Engineer: How does a nanobody cover exposed hydrophobic side chains when lysines, arginines and backbone polar groups lie among them? That is the problem on this ferrous iron transporter FeoA-like domain-containing protein from Fusibacter. Numbering is sequential along each chain.

The target is MALTNAVIGKHVVLNTINGSDKLKRKLRDMGLTDGVRFMPVLKTRNGPMVVEIRGTRLAISDQIAAMLDVTPASV

The starting nanobody, our first parent, is QVQLVESGGGLVQAGGSLRLSCTASGYTGKALYEAWYRQAPGKERELVAAINLADFTEYADSVKGRFTISRDNTKNTVSLQMDSLKPEDTAVYYCNALLRPPRTREVYEFWGQGTQVTVSS

Predicted starting complex, target first:
Amino acid sequence: MALTNAVIGKHVVLNTINGSDKLKRKLRDMGLTDGVRFMPVLKTRNGPMVVEIRGTRLAISDQIAAMLDVTPASV
Amino acid sequence: QVQLVESGGGLVQAGGSLRLSCTASGYTGKALYEAWYRQAPGKERELVAAINLADFTEYADSVKGRFTISRDNTKNTVSLQMDSLKPEDTAVYYCNALLRPPRTREVYEFWGQGTQVTVSS
């Protein structure tokens, strides 16, 4: 599912990034690598989503969040 | 209280340049997200450029290669350098930030009042 539809406060696993190779490299450089376990922590109404990756909070736009295909993580 | 204060708007001829600045007064930490949005009359507000805490940048397709977002953490200022301006860039430009004020773990969203950019042909 797209990250935009993920449950806030529940961990997810990144399956794939739907974008150009340049965009994939940029996102991987900030920690969004294939198979990474991370958590959406806040979604603004018309702006960015905040995620927590390896203990660090980072914001990405809704457009970027829509490009991230994720699966709910096991408990 | 935290306020975002924009400056640098104005009237410029097509092909010209402007530099917008936004200062977060009353805030002394790093922002999780800083962005410029714009809204032309009769249109919805759209993202122009953004930068996050990891220095990941985003740009609208219509401004790529012409606009550059930058951050000066020593002055709590985010800037938008706008080069090769076109009449289509005419809009009110808004600064947007996600901040975590001291003594809270909560993240809050702030908006500036907007600054007019007008590009004449």

Analyst: All structures here are computed, and each edit's effect is deduced from the predicted interface rather than measured.

Engineer: What does methionine in place of the binder's Tyr33, in CDR1, do?

Analyst: It is predicted to be neutral, so the parent stays. Methionine keeps tyrosine's contacts with target Pro48 and Ala59 and adds Ile60, suggesting that a flexible nonpolar chain can replace the ring.

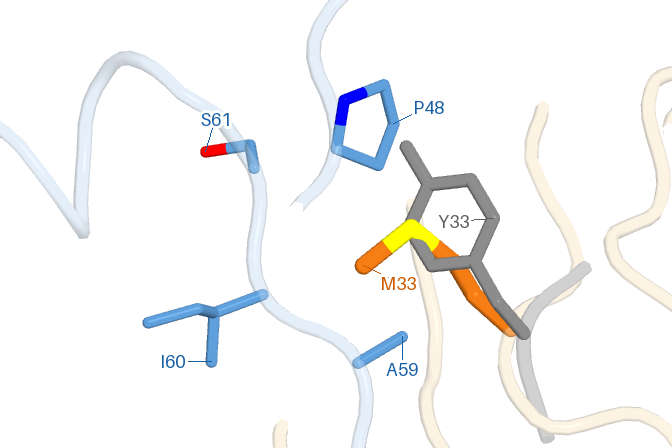
Methionine replacing Tyr33 near target Pro48, Ala59, Ile60 and Ser61, with old side chain gray, new orange and target residues blue. The close-ups each come from a single predicted structure, whose polar contacts are dashed; the description keeps to bonds found in a majority of the models.

Engineer: And tryptophan in place of Phe56, in CDR2?

Analyst: That is predicted to be deleterious. Phenylalanine nestles against the target's helical Leu23, Lys26, Leu27, Met30 and Ile64. The mutant has no reliable placement, perhaps because the larger ring fits poorly.

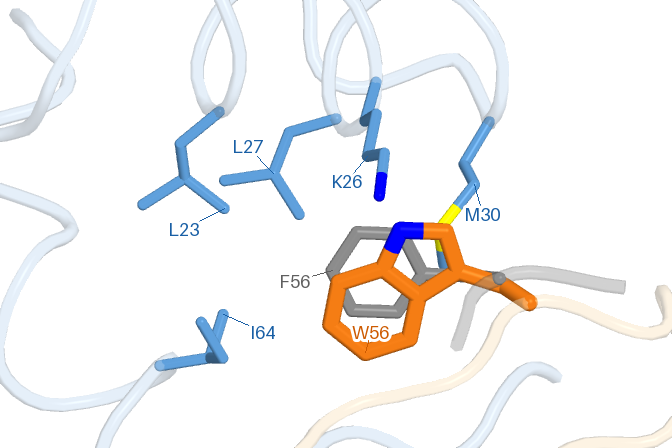
Tryptophan replacing Phe56 near target Leu23, Lys26, Leu27, Met30 and Ile64.

Engineer: What about phenylalanine in place of Leu53, serine in place of Glu58 and isoleucine in place of CDR3's Leu98?

Analyst: The mutant is predicted to be very harmful and docks uncertainly. In the parent, Leu53 only grazes the target, Glu58 hydrogen-bonds to target Ser61, and Leu98 covers target Thr44 and Pro48. Shortening Glu58 could forfeit those bonds, but no edit is isolated.

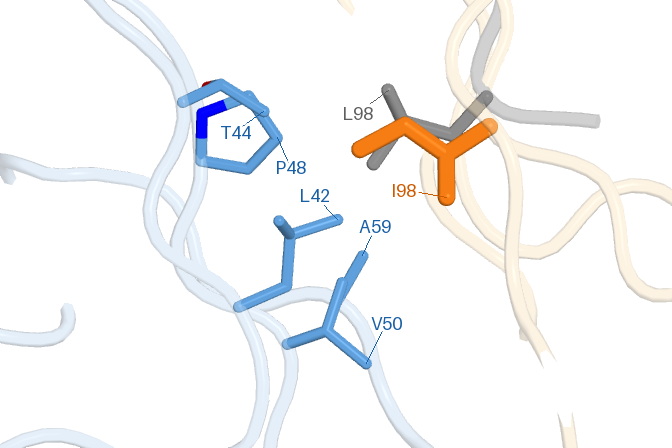
Isoleucine replacing Leu98 near target Thr44, Pro48 and Val50.

Engineer: Methionine in place of Leu53, tyrosine in place of Phe56 and glutamine in place of Asn96?

Analyst: Together they are predicted to be harmful. Asn96 merely brushes target Pro48. Tyrosine might bring a hydroxyl into the hydrophobic helical patch, though the binding geometry is too uncertain to tell.

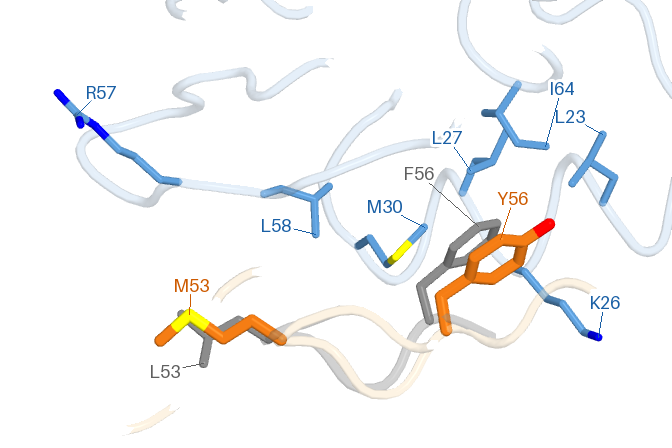
Tyrosine replacing Phe56 and methionine replacing Leu53 near target Leu23, Leu27, Met30 and Leu58.

Engineer: Suppose we put leucine in place of Tyr33, isoleucine in place of Glu58, and tryptophan in place of both Thr57 and Val107?

Analyst: That is predicted to be strongly deleterious, with no dependable docking. The parent's Thr57 backbone bonds to target Lys26, and Val107 touches target Leu42. Added bulk may interfere, and isoleucine cannot reproduce glutamate's hydrogen bonds.

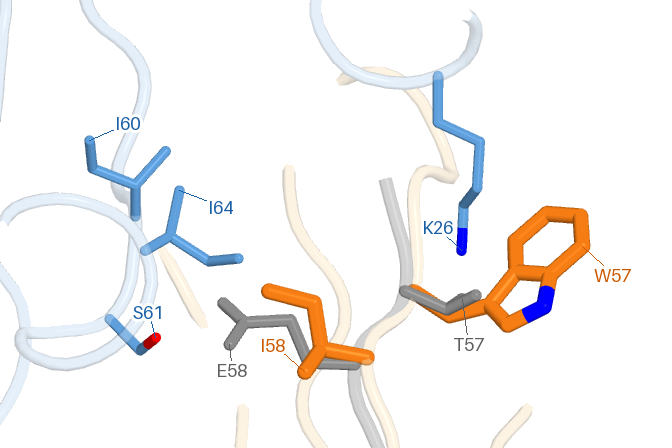
Isoleucine replacing Glu58 and tryptophan replacing Thr57, overlaid on the parent's pose near target Lys26 and Ser61.

Engineer: Leucine in place of Tyr33, with isoleucine in place of both Phe56 and Glu109?

Analyst: This combination is predicted to be very harmful. It alters contacts with target Pro48, the helices and Thr44 at once. Isoleucine may cover the helices less fully than phenylalanine, but no trustworthy arrangement emerges.

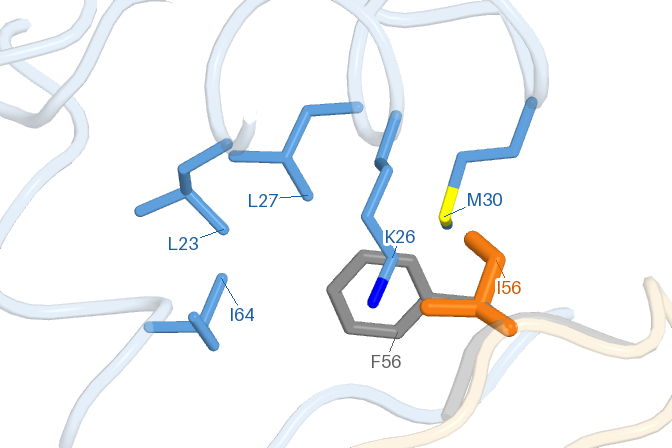
Isoleucine replacing Phe56, overlaid on the parent's pose near target Leu23, Leu27 and Met30.

Engineer: How about phenylalanine in place of Tyr33, serine in place of Asn52 and arginine in place of Leu53?

Analyst: The trio is predicted to be deleterious, and its placement is unclear. Serine may be too short for asparagine's bond to the target's Ala59 backbone, while arginine brings positive charge near target Arg57.

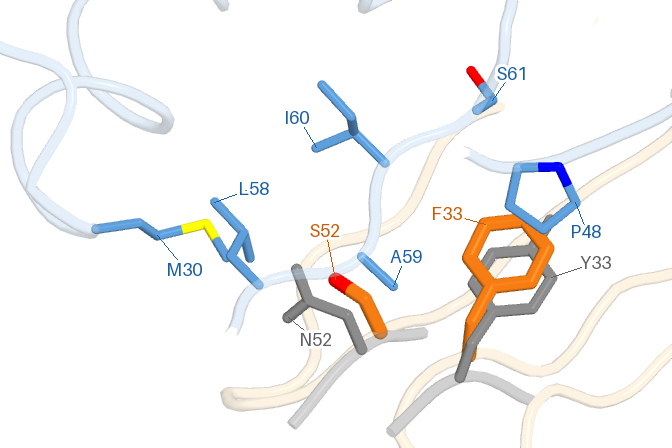
Phenylalanine replacing Tyr33 and serine replacing Asn52 near target Pro48, Ala59 and Ile60.

Engineer: Tryptophan in place of Tyr33, isoleucine in place of Phe56 and arginine in place of Glu58?

Analyst: These are predicted to be severely harmful, so the starting design remains the parent. The helical patch loses its ring, and target Ser61 its hydrogen-bond acceptor. Without a credible complex, the blame stays shared.

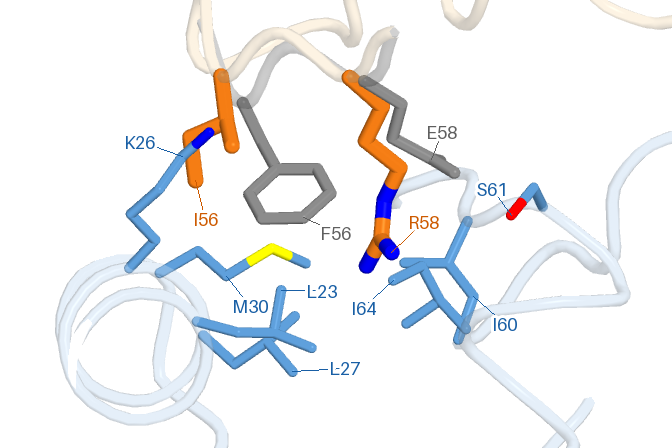
Isoleucine replacing Phe56 and arginine replacing Glu58, overlaid on the parent's pose near target Leu27, Ser61 and Ile64.

Engineer: What does arginine in place of Glu109, in CDR3, do?

Analyst: It is predicted to be strongly beneficial, and this mutant becomes the parent. Arginine keeps glutamate's contact with target Thr44 and adds a hydrogen bond to the target's Arg45 backbone. A long donor plausibly suits this loop's carbonyls, which glutamate cannot satisfy.

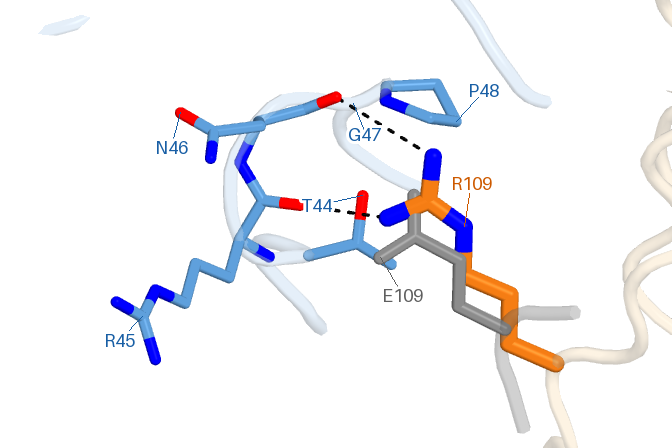
Arginine replacing Glu109 near target Thr44, Arg45 and Asn46.

Engineer: And isoleucine in place of Leu32, in CDR1?

Analyst: The edit is predicted to be helpful and is carried forward. Leucine rests against target Arg57, and isoleucine also reaches Val50. Its branching may fit these strands better, although the binder's Thr57 loses its bond to target Lys26.

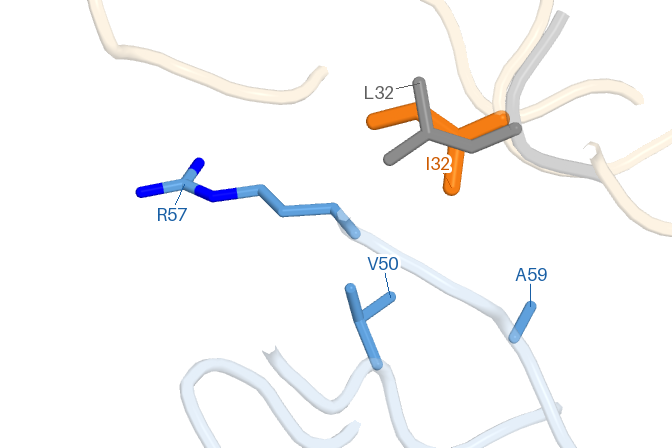
Isoleucine replacing Leu32 near target Val50, Arg57 and Ala59.

Engineer: Tyrosine in place of Arg105, in CDR3?

Analyst: That is predicted to be harmless, without being an improvement, and is not kept. Both residues bond to target Arg57 through their own backbone, which may explain the tolerance.

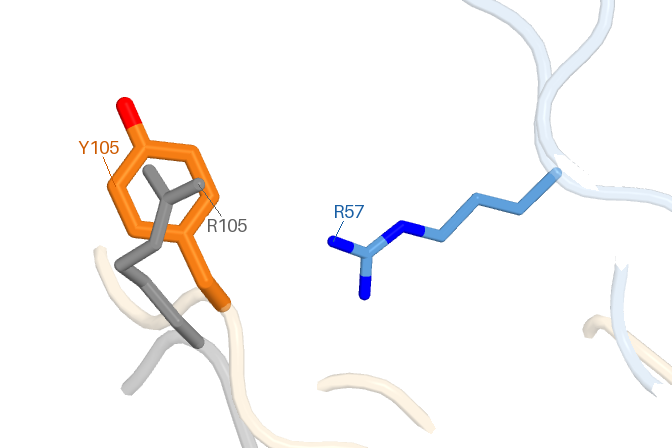
Tyrosine replacing Arg105 beside target Arg57.

Engineer: What about isoleucine in place of Asn52, glutamate in place of Ala54, leucine in place of Arg100 and arginine in place of Pro102?

Analyst: The set is predicted to be beneficial, giving a new parent. Ile52 trades a hydrogen bond for packing along target Ala59, Ile60 and Ser61. Glu54 keeps alanine's contact with target Met30, loses Leu58 and forms a salt bridge with Lys26. Leu100 skims target Arg57, and Arg102 makes no lasting contact. Meanwhile, the binder's Tyr37 gains target Asn46, and Phe56 leaves Leu27 and Met30. Packing and charge pairing may both contribute.

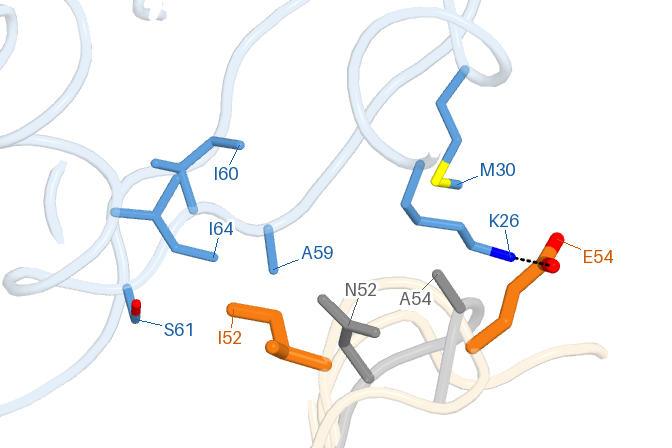
Isoleucine replacing Asn52 and glutamate replacing Ala54 near target Lys26, Met30 and Ile60, with the old binder overlaid on the new pose.

Engineer: Isoleucine in place of Tyr33, valine in place of Leu53, tyrosine in place of Phe56 and asparagine in place of Arg109?

Analyst: This mutant is predicted to be strongly deleterious and finds no convincing orientation. In the parent, Leu53 now covers target Lys26, Leu27 and Met30, and Arg109 bonds to the target backbone at Arg45 and Asn46. Shorter replacements might reach neither site.

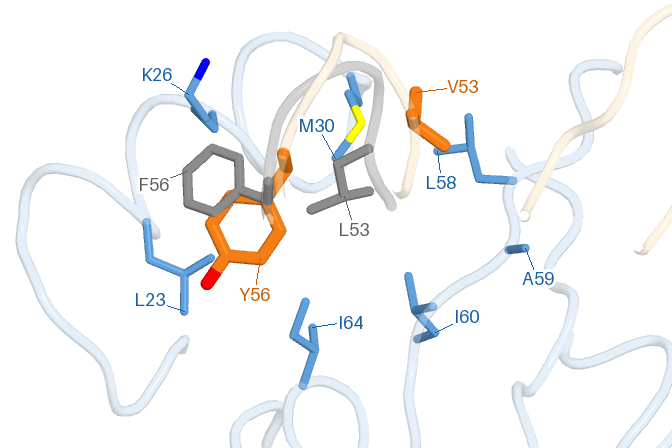
Valine replacing Leu53 and tyrosine replacing Phe56 near target Leu23, Lys26 and Met30.

Engineer: Arginine in place of Lys30, in CDR1?

Analyst: It is predicted to be neutral and is not adopted. Lysine has no persistent partner, whereas arginine hydrogen-bonds to target Thr56 and the Arg57 backbone. The contacts do not explain the lack of gain.

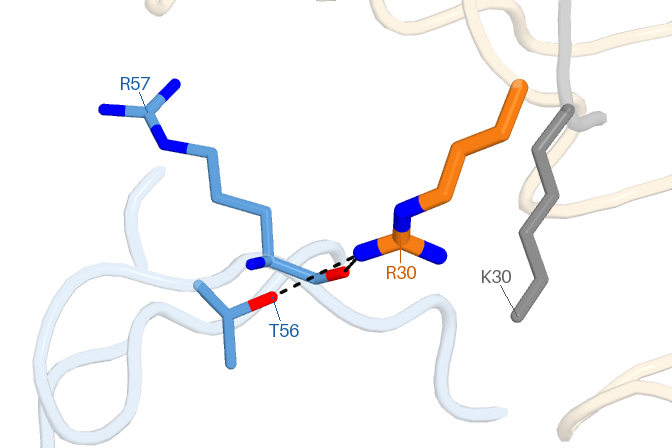
Arginine replacing Lys30 near target Thr56 and Arg57.

Engineer: Tyrosine in place of Leu99, in CDR3?

Analyst: That is predicted to be harmless but no better, probably because neither side chain engages the target steadily. The parent stays.

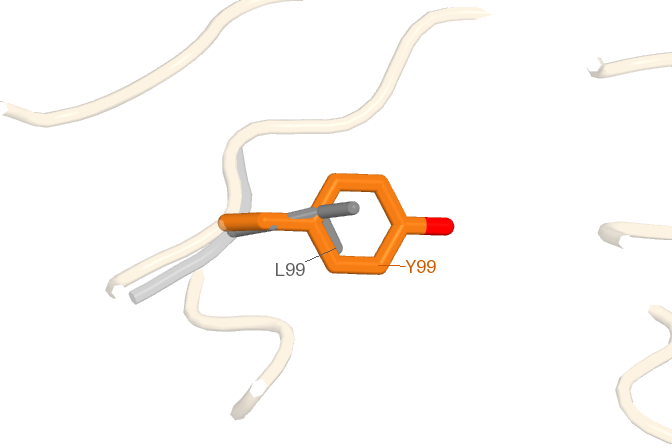
Tyrosine replacing Leu99, with no target residue close enough to draw.

Engineer: And glutamine in place of Leu98?

Analyst: The edit is predicted to be very harmful, leaving the docking unresolved. Leucine lies over target Thr44 and Pro48, where a polar amide would probably give up water without finding a partner.

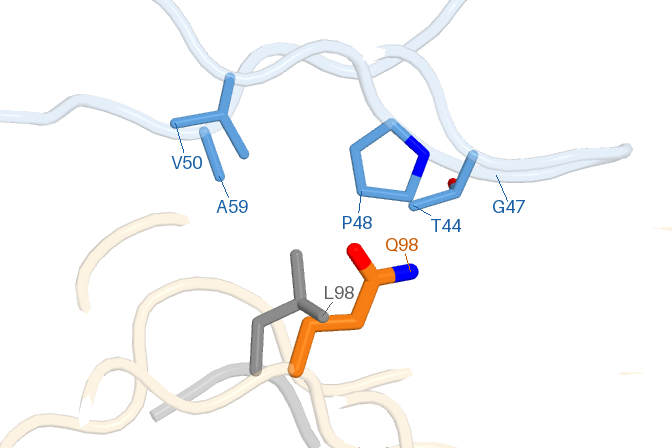
Glutamine replacing Leu98 near target Thr44, Pro48 and Val50.

Engineer: Lysine in place of Tyr33?

Analyst: It is predicted to be strongly deleterious, with no reliable complex. Tyrosine sits against target Pro48. Since the similarly flexible methionine is tolerated in the starting design, burying a charge is the likely problem.

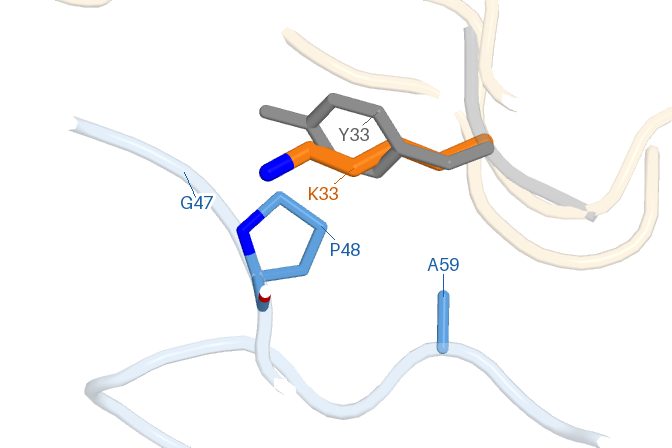
Lysine replacing Tyr33, overlaid on the parent's pose near target Gly47, Pro48 and Ala59.

Engineer: What about arginine in place of Lys30, phenylalanine in place of Ile52 and serine in place of Pro101?

Analyst: Together they are predicted to be helpful, and all are kept. Phe52 retains target Ile60 and Ser61 and exchanges Ala59 for Ile64, while the binder's Leu53 gains target Leu58. Arg30 only brushes the target, and position 101 stays out of steady contact. The ring is a plausible contributor, though it is not tested alone.

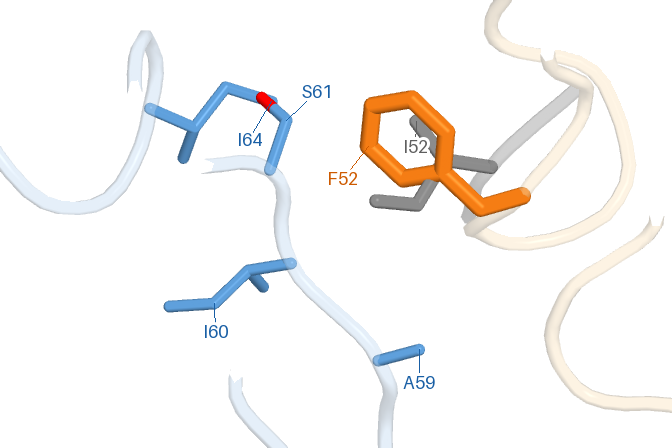
Phenylalanine replacing Ile52 near target Ala59, Ile60, Ser61 and Ile64.

Engineer: Which design is best overall?

Analyst: This mutant, which has a confidently predicted interface and is computed to be far better than the start.

Its sequence is QVQLVESGGGLVQAGGSLRLSCTASGYTGRAIYEAWYRQAPGKERELVAAIFLEDFTEYADSVKGRFTISRDNTKNTVSLQMDSLKPEDTAVYYCNALLLSRRTREVYRFWGQGTQVTVSS

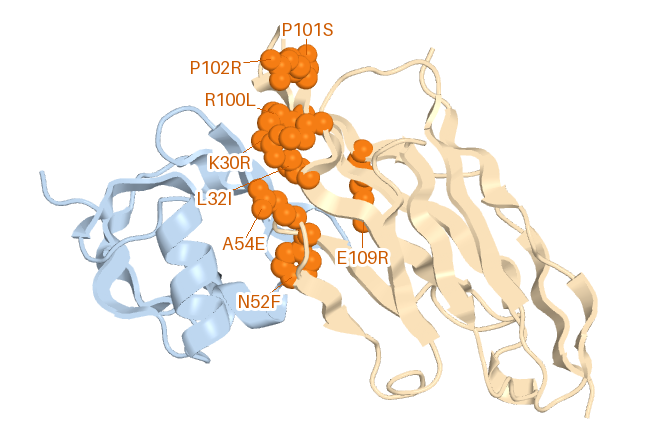
The final complex, with target pale blue, binder pale orange and side chains that differ from the start as orange spheres.

Engineer: So what does this target want from a binder?

Analyst: The predictions favor nonpolar coverage bordered by polar partners. The binder's Ile32, Tyr33 and Leu98 cover target Val50, Ala59, Pro48 and Thr44. Its Phe52 meets target Ile60 and Ile64, while Leu53 and Phe56 share the helix carrying Leu23, Leu27 and Met30. Around these, the binder's Glu54 and Asp55 pair with target Lys26, and Glu58 bonds to target Ser61. The clearest single gain comes from a long hydrogen-bond donor, Arg109, reaching the target's Arg45 and Asn46 backbone.

The predictions argue against lysine at binder position 33, glutamine at 98 and tryptophan at 56, which suggests avoiding buried charge, unpaired polar groups and excess bulk on the hydrophobic patches.